Our target was a C39 family peptidase from Treponema.

Target sequence: MDFQDGFKCSGFSFAFVMRHWNISADGNSAYEKMPNKMRGGYVYPKGIFNFLSKNGFKVKYCRGNLNSLKNAVATGNPVIAMIKIRPDKNWLHYVPVVGYDGQNIFVAESLAELSNCNEPHYNRRIPAKEFKKLWNTAMPKMPLYANTFFTVER

Starting minibinder: MSKIIKKVLKALKKVAKSASPTSRKKFDKALEKFDESSSDDSSSSKERERFVEKIIKVLEKMFKKDLYEISDEEMELLELEEIFLNQ

Folding the sequences together gives this model.
Amino acid sequence: MDFQDGFKCSGFSFAFVMRHWNISADGNSAYEKMPNKMRGGYVYPKGIFNFLSKNGFKVKYCRGNLNSLKNAVATGNPVIAMIKIRPDKNWLHYVPVVGYDGQNIFVAESLAELSNCNEPHYNRRIPAKEFKKLWNTAMPKMPLYANTFFTVER
Amino acid sequence: MSKIIKKVLKALKKVAKSASPTSRKKFDKALEKFDESSSDDSSSSKERERFVEKIIKVLEKMFKKDLYEISDEEMELLELEEIFLNQ
């Protein structure tokens, strides 16, 4: 997994998608090209949708629950979730979701400080209960963005 | 209906009833992009109320289902809610 040095998680999630289909990509340069950035540099979900679509992917932006997220991951197509970095802060983050088991969600984390394992396809295990707290991204400025994720097909 | 949705509905209704000149310009631009053929008035109170009703309908659809695909048009609408709530 590639690591970012800041708020460029949307670019690294894009690069993860590209590498799923063996296409070379750099997370930093992808971030710079992304549209629909809010103040402070965070990319709106519309920006990721547009950038993936522009690059030839079939993209869906969904709201669901853990079961629908797991079902999407089980297809084998790339999935990107919007989560908080910390449950008590409105610091938004995008992560590829690559797997799950009975108790955990597995993500490809681009923030090195949040990595907690070293597996071939993921570097962070998040207990499902904690993931639900992080995935509840609704906040006063964006009250409708809760439990959202992208699915990507080629 | 969640506590968050009720707060959004209240805020959107407040904006639709009264708007600063700056907020009106942003709202008119959003309406133009979202529904360019809706009426002869570009910034009327009626058009603002129609925008709020569209947001409410999206919220109701999103919260009724276990899985909801958000359309391109709905994503643009959701981006605009931040503009209206960030006064």
């Amino acid at each position: 997994m590639d690591f970012q040095d800041g708020f460029k998680c949307s670019g690294f999630s894009f690069a993860f998608v590209m590498r799923h289909w063996n296409i070379s990509a750099d997370g930093n340069s992808a971030y710079e090209k992304m549209p629909n950035k809010m103040r402070g540099g965070y990319v709106y979900p519309k920006g990721i949708f547009n950038f993936l679509s522009k690059n030839g992917f079939k993209v869906k932006y969904c709201r669901g629950n853990l079961n629908s997220l797991k079902n999407a991951v089980a297809t084998g197509n790339p999935v990107i979730a919007m989560i908080k970095i910390r449950p008590d802060k409105n610091w938004l983050h995008y992560v590829p979701v690559v797997g799950y088991d009975g108790q955990n969600i597995f993500v490809a984390e681009s923030l090195a400080e949040l990595s907690n394992c070293n597996e071939p396809h993921y570097n962070r295990r998040i207990p499902a209960k904690e993931f639900k707290k992080l995935w509840n991204t609704a906040m006063p400025k964006m009250p409708l963005y809760a439990n959202t994720f992208f699915t990507v097909e080629r | 209906m969640s506590k968050i949705i009720k707060k959004v509905l209240k805020a959107l209704k407040k904006v639709a009833k009264s708007a600063s000149p700056t907020s009106r310009k942003k709202f008119d631009k959003a309406l133009e992009k979202f529904d360019e053929s809706s009426s002869d008035d570009s910034s009327s109170s009626k058009e603002r109320e129609r925008f709020v009703e569209k947001i409410i309908k999206v919220l109701e659809k999103m919260f009724k289902k276990d899985l909801y695909e958000i359309s391109d048009e709905e994503m643009e609408l959701l981006e605009l809610e931040e503009i209206f709530l960030n006064q």

All structures and outcomes here were computed predictions, with no experiment to check them.

In the first round, once Y68F, I70A and E76I were made in the binder, the predicted interaction was undermined. Binder Y68 and I70 had formed backbone hydrogen bonds with target R63 and Y61, with I70 also resting against Y61, and binder E76 had formed a salt bridge with target K46. The variant could not be placed reliably. Shrinking the isoleucine or removing the charge may have hurt, but the mutations were not separated. The start remained the working design.

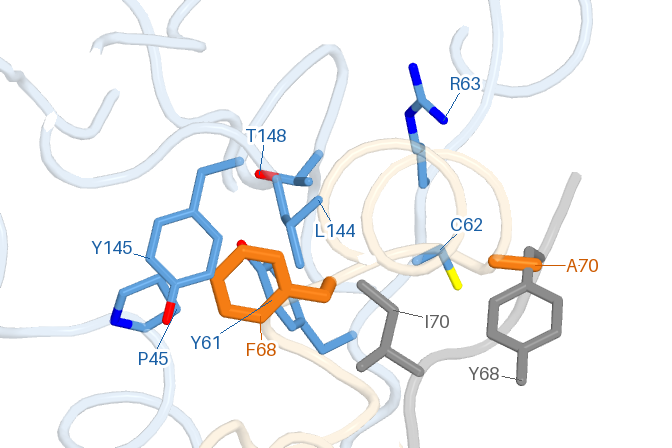
Binder I70A and Y68F are overlaid on the earlier pose near target Y61 and R63, with old side chains gray, new ones orange and target residues blue. Here and below, any dashes link polar atoms that lie close in one sampled model; the text counts only contacts that most of the models share.

In round two, I4S, M62F and D66P probably left the binder holding less tightly, as modelled. Binder M62 had leaned on target R63, binder D66 had grazed the target around N65, and binder I4 had lacked a stable contact. With the new pose uncertain, the cause stayed open, and the set was dropped.

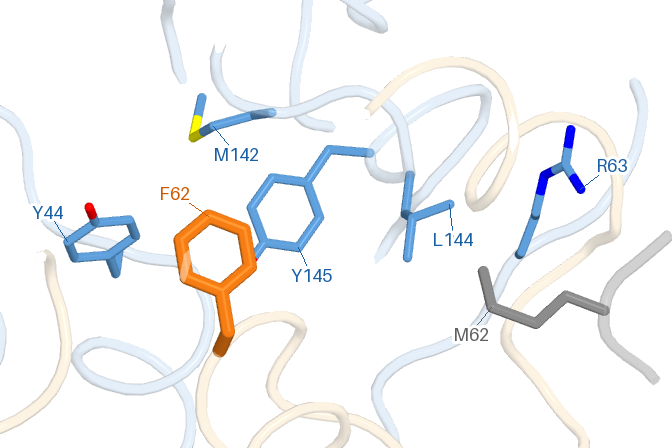
Binder M62F is overlaid on the earlier pose near target R63 and L144.

Next came E82V, which, per the model, probably lowered affinity. This glutamate in the binder's fourth helix had only brushed target Y44, and the valine variant had no dependable pose. So faint a contact did not explain the loss. The glutamate stayed.

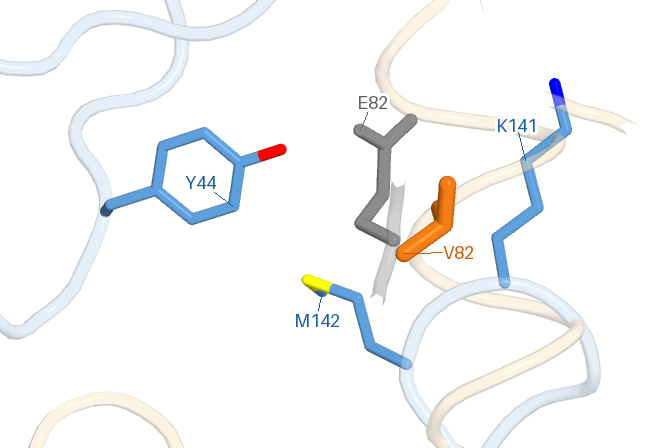
Binder E82V is overlaid on the earlier pose near target Y44, K141 and M142.

For round four's mutations, I56V and D72E, the prediction was improved binding. Binder position 56 made no lasting contact before or after. At position 72 in the fourth helix, the aspartate's salt bridge to target K46 gave way to a longer glutamate lying against target K46 and F49. Target Y145 also gained a contact with binder I70 and a hydrogen bond with binder E79. Neither mutation could be credited alone, and both entered the working design.

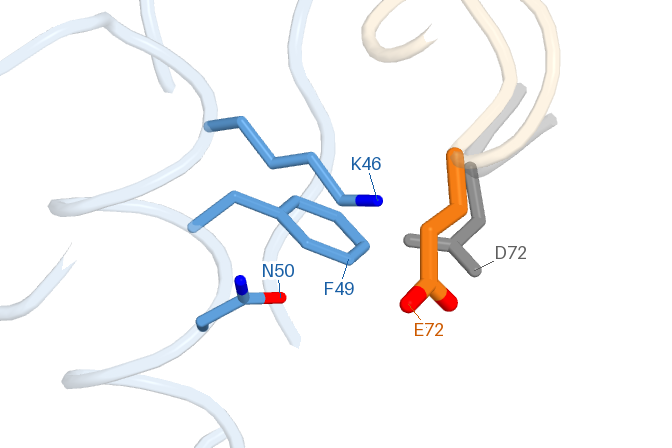
Binder D72E is shown with target K46, F49 and N50.

In round five, E69D and E81Q made the binder worse at holding the target, according to the prediction. On the binder's strand, E69 had rested against target K60, which the shorter aspartate scarcely reached. Binder residue 81 left target Y44 for M142 and L144, the pose moved, and both recently gained links to target Y145 disappeared. Neither mutation was kept.

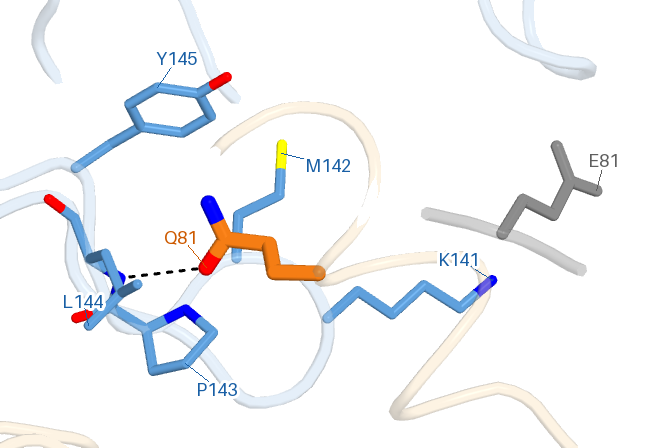
Binder E81Q is shown near target M142 and L144, with the old binder overlaid on the new pose.

Once E69M was made by itself, the computed interaction was weakened. Methionine still lay against target K60, but binder I70 and E79 lost those same links to target Y145. Together, the two rounds suggested that both the length and the charge of glutamate suited this spot beside a lysine. Binder E69 was retained.

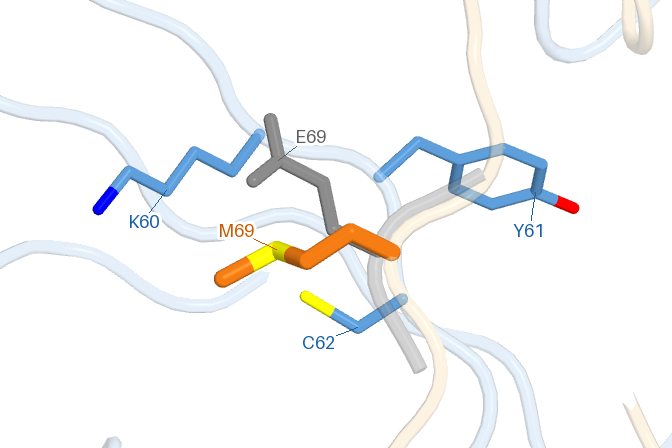
Binder E69M is shown beside target K60, Y61 and C62.

Round seven brought E32K, S45R and L78M, which probably tightened the modelled binding. Binder positions 32 and 45 had no persistent contacts either way. In the fourth helix, M78 kept leucine's contacts with target L144 and Y145, reached target Y61 and added a backbone hydrogen bond to Y145. The binder resettled, bringing its V58 and M62 onto target L144 and pairing its D66 backbone with target N65. Flexible methionine may have fitted this hydrophobic patch well, though it was not tested alone. All three mutations were carried forward.

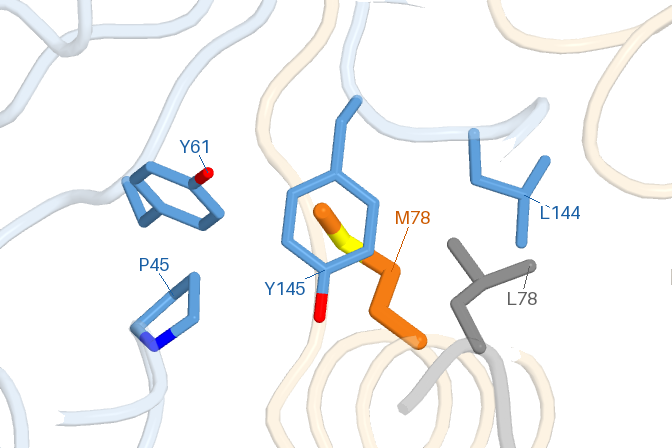
Binder L78M is shown among target Y61, L144 and Y145.

Then A30W, per the model, probably reduced affinity. The alanine in the binder's second helix had touched target P140, whereas tryptophan found no regular partner, and binder F27 met P140 instead. The large ring may not have fitted where a methyl group had, and the working design kept alanine.

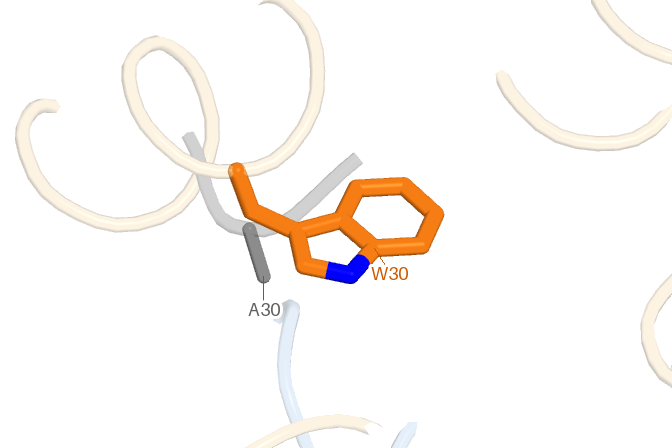
Binder A30W is shown with the old binder overlaid on the new pose and no target residue near enough to draw.

For Y68M, in round nine, predicted binding came out far weaker than the working design's. The backbone hydrogen bond to target R63 survived, although binder F63 lost touch with that arginine. The contacts did not account for so large a drop; perhaps tyrosine helped hold the binder's strand in shape. The mutation was discarded.

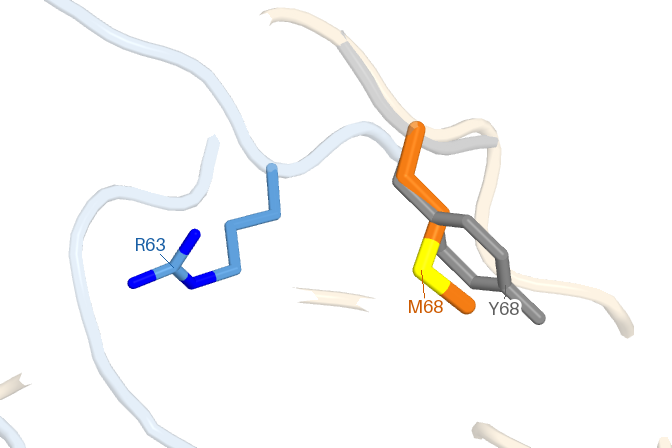
Binder Y68M is shown beside target R63.

Round ten's E81F made the binder far better at holding the target, according to the prediction. The glutamate had lain along target residues M142 to Y145, hydrogen bonding to the L144 backbone. Phenylalanine touched only L144, but the binder moved: its V56 met target P143 and L144, and its E60 formed a salt bridge with target R63, which binder M62 released. Replacing a charge with an aromatic ring plausibly suited this greasy loop. F81 joined the working design.

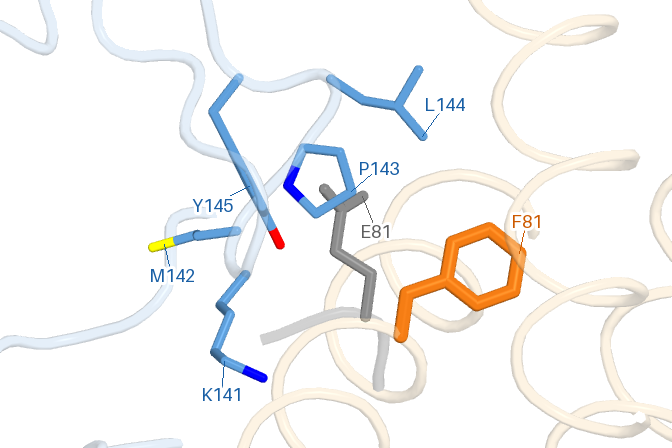
Binder E81F is shown against the target loop from K141 to Y145.

Once M62E and M75Q were made, the predicted interaction stayed about level with the working design's. Binder position 62 now had no consistent contact as either residue. Binder Q75 sat against target K46, F49 and Y61 just as methionine had. A salt bridge appeared between binder E72 and target K46, while binder E76 lost contact with that lysine. The pair was not adopted.

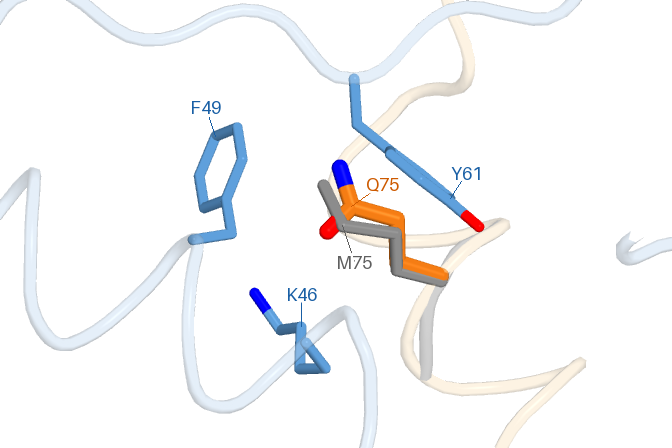
Binder M75Q is shown with target K46, F49 and Y61.

In round twelve, E60W probably left the modelled binding about as tight. This position in the binder's third helix gave up its salt bridge to target R63, kept touching target L144 and reached target A146. Added nonpolar contact may have offset the lost charge pair. The working design kept E60.

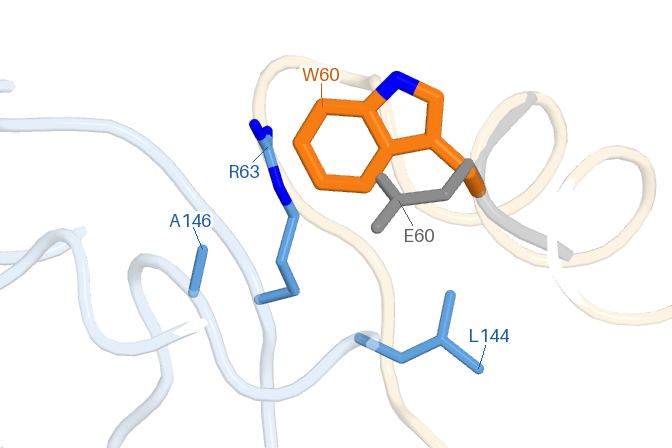
Binder E60W is shown near target R63, L144 and A146.

L59T and E79R followed and, per the model, probably cut affinity sharply. Binder T59 still touched target L144. Binder R79 stayed against target N36 and Y44 but lost the hydrogen bond to N36. Elsewhere, binder V56 left the target's hydrophobic loop and binder E60 lost its salt bridge. Either a smaller, more polar residue at 59 or a positive charge near target K46 could have been responsible. Both were dropped.

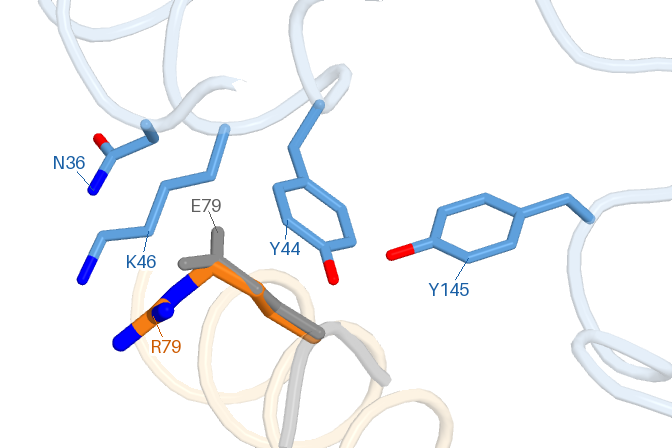
Binder E79R is shown with target N36, Y44, K46 and Y145.

For M78I and E82I, in round fourteen, predicted binding was essentially unchanged. Binder I78 kept methionine's contacts with target L144 and Y145. Binder I82 lost the hydrogen bond to target Y44 and the contact with target M38, but lay against target Y44, M142 and Y145. These surfaces seemed to tolerate branched nonpolar side chains, at least together. The working design stood.

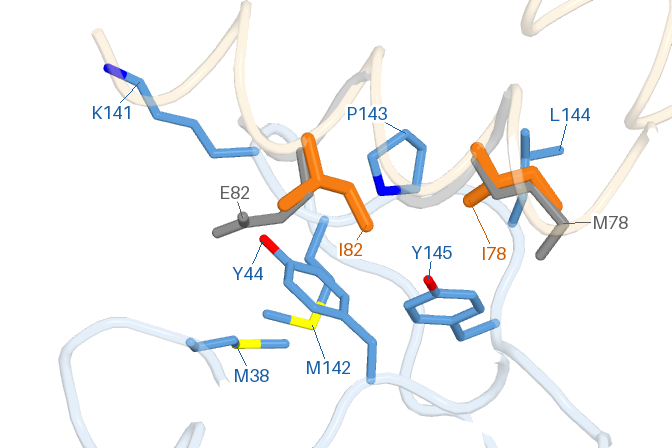
Binder M78I and E82I are shown near target Y44, M142, L144 and Y145.

On its own, M75Q made the binder no better or worse at holding the target, according to the prediction. Glutamine again covered target K46, F49 and Y61, suggesting that reach mattered more here than a wholly nonpolar side chain. Methionine was retained.

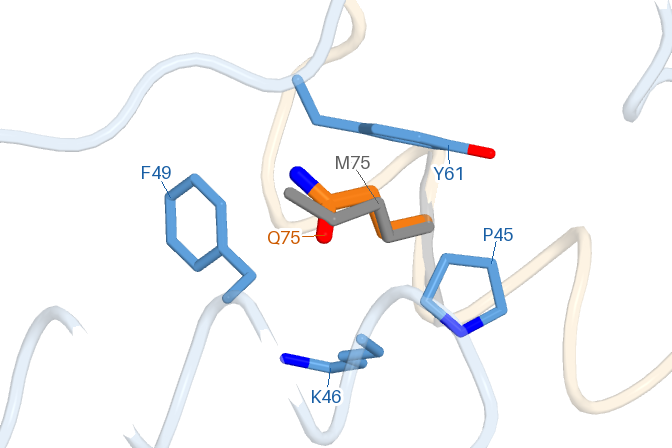
Binder M75Q is shown among target P45, K46, F49 and Y61.

The best design overall came from round ten and carried E32K, S45R, I56V, D72E, L78M and E81F. It was predicted to bind far better than the start, with a confidently modelled interface.

Final sequence: MSKIIKKVLKALKKVAKSASPTSRKKFDKALKKFDESSSDDSSSRKERERFVEKIVKVLEKMFKKDLYEISEEEMELMELFEIFLNQ

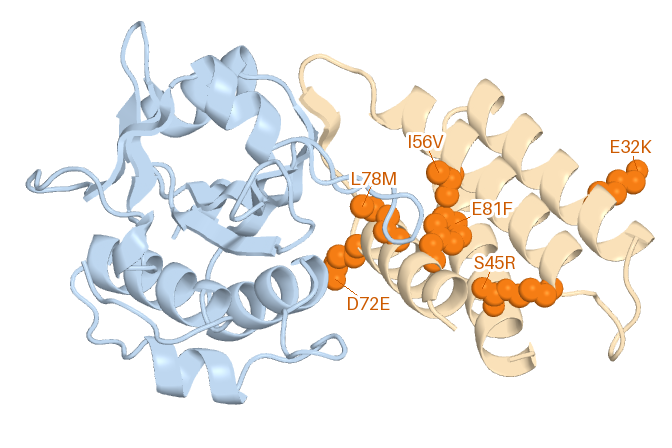
The whole final complex is shown with the target pale blue, the binder pale orange and side chains that differ from the start as orange spheres.

So what did this target want? The predictions favored hydrophobic cover for its P143, L144 and Y145, supplied by binder V56, L59, F63, M78 and F81, with phenylalanine at 81 the clearest single gain. They also favored backbone pairing of binder Y68 and I70 with target R63 and Y61, with binder L67 against target C62 and F149, tyrosine kept at 68, and glutamate at 69 beside target K60. Binder E79 and E82 supplied hydrogen bonds to target N36 and Y44.

There was latitude in the binder for tryptophan at 60, glutamine at 75, and isoleucines at 78 and 82 together. The predictions argued against methionine at 68 above all, and against methionine at 69, tryptophan at 30 and, in the starting design, valine at 82. They also disfavored several combinations whose members were never tested singly, most strongly threonine at 59 with arginine at 79.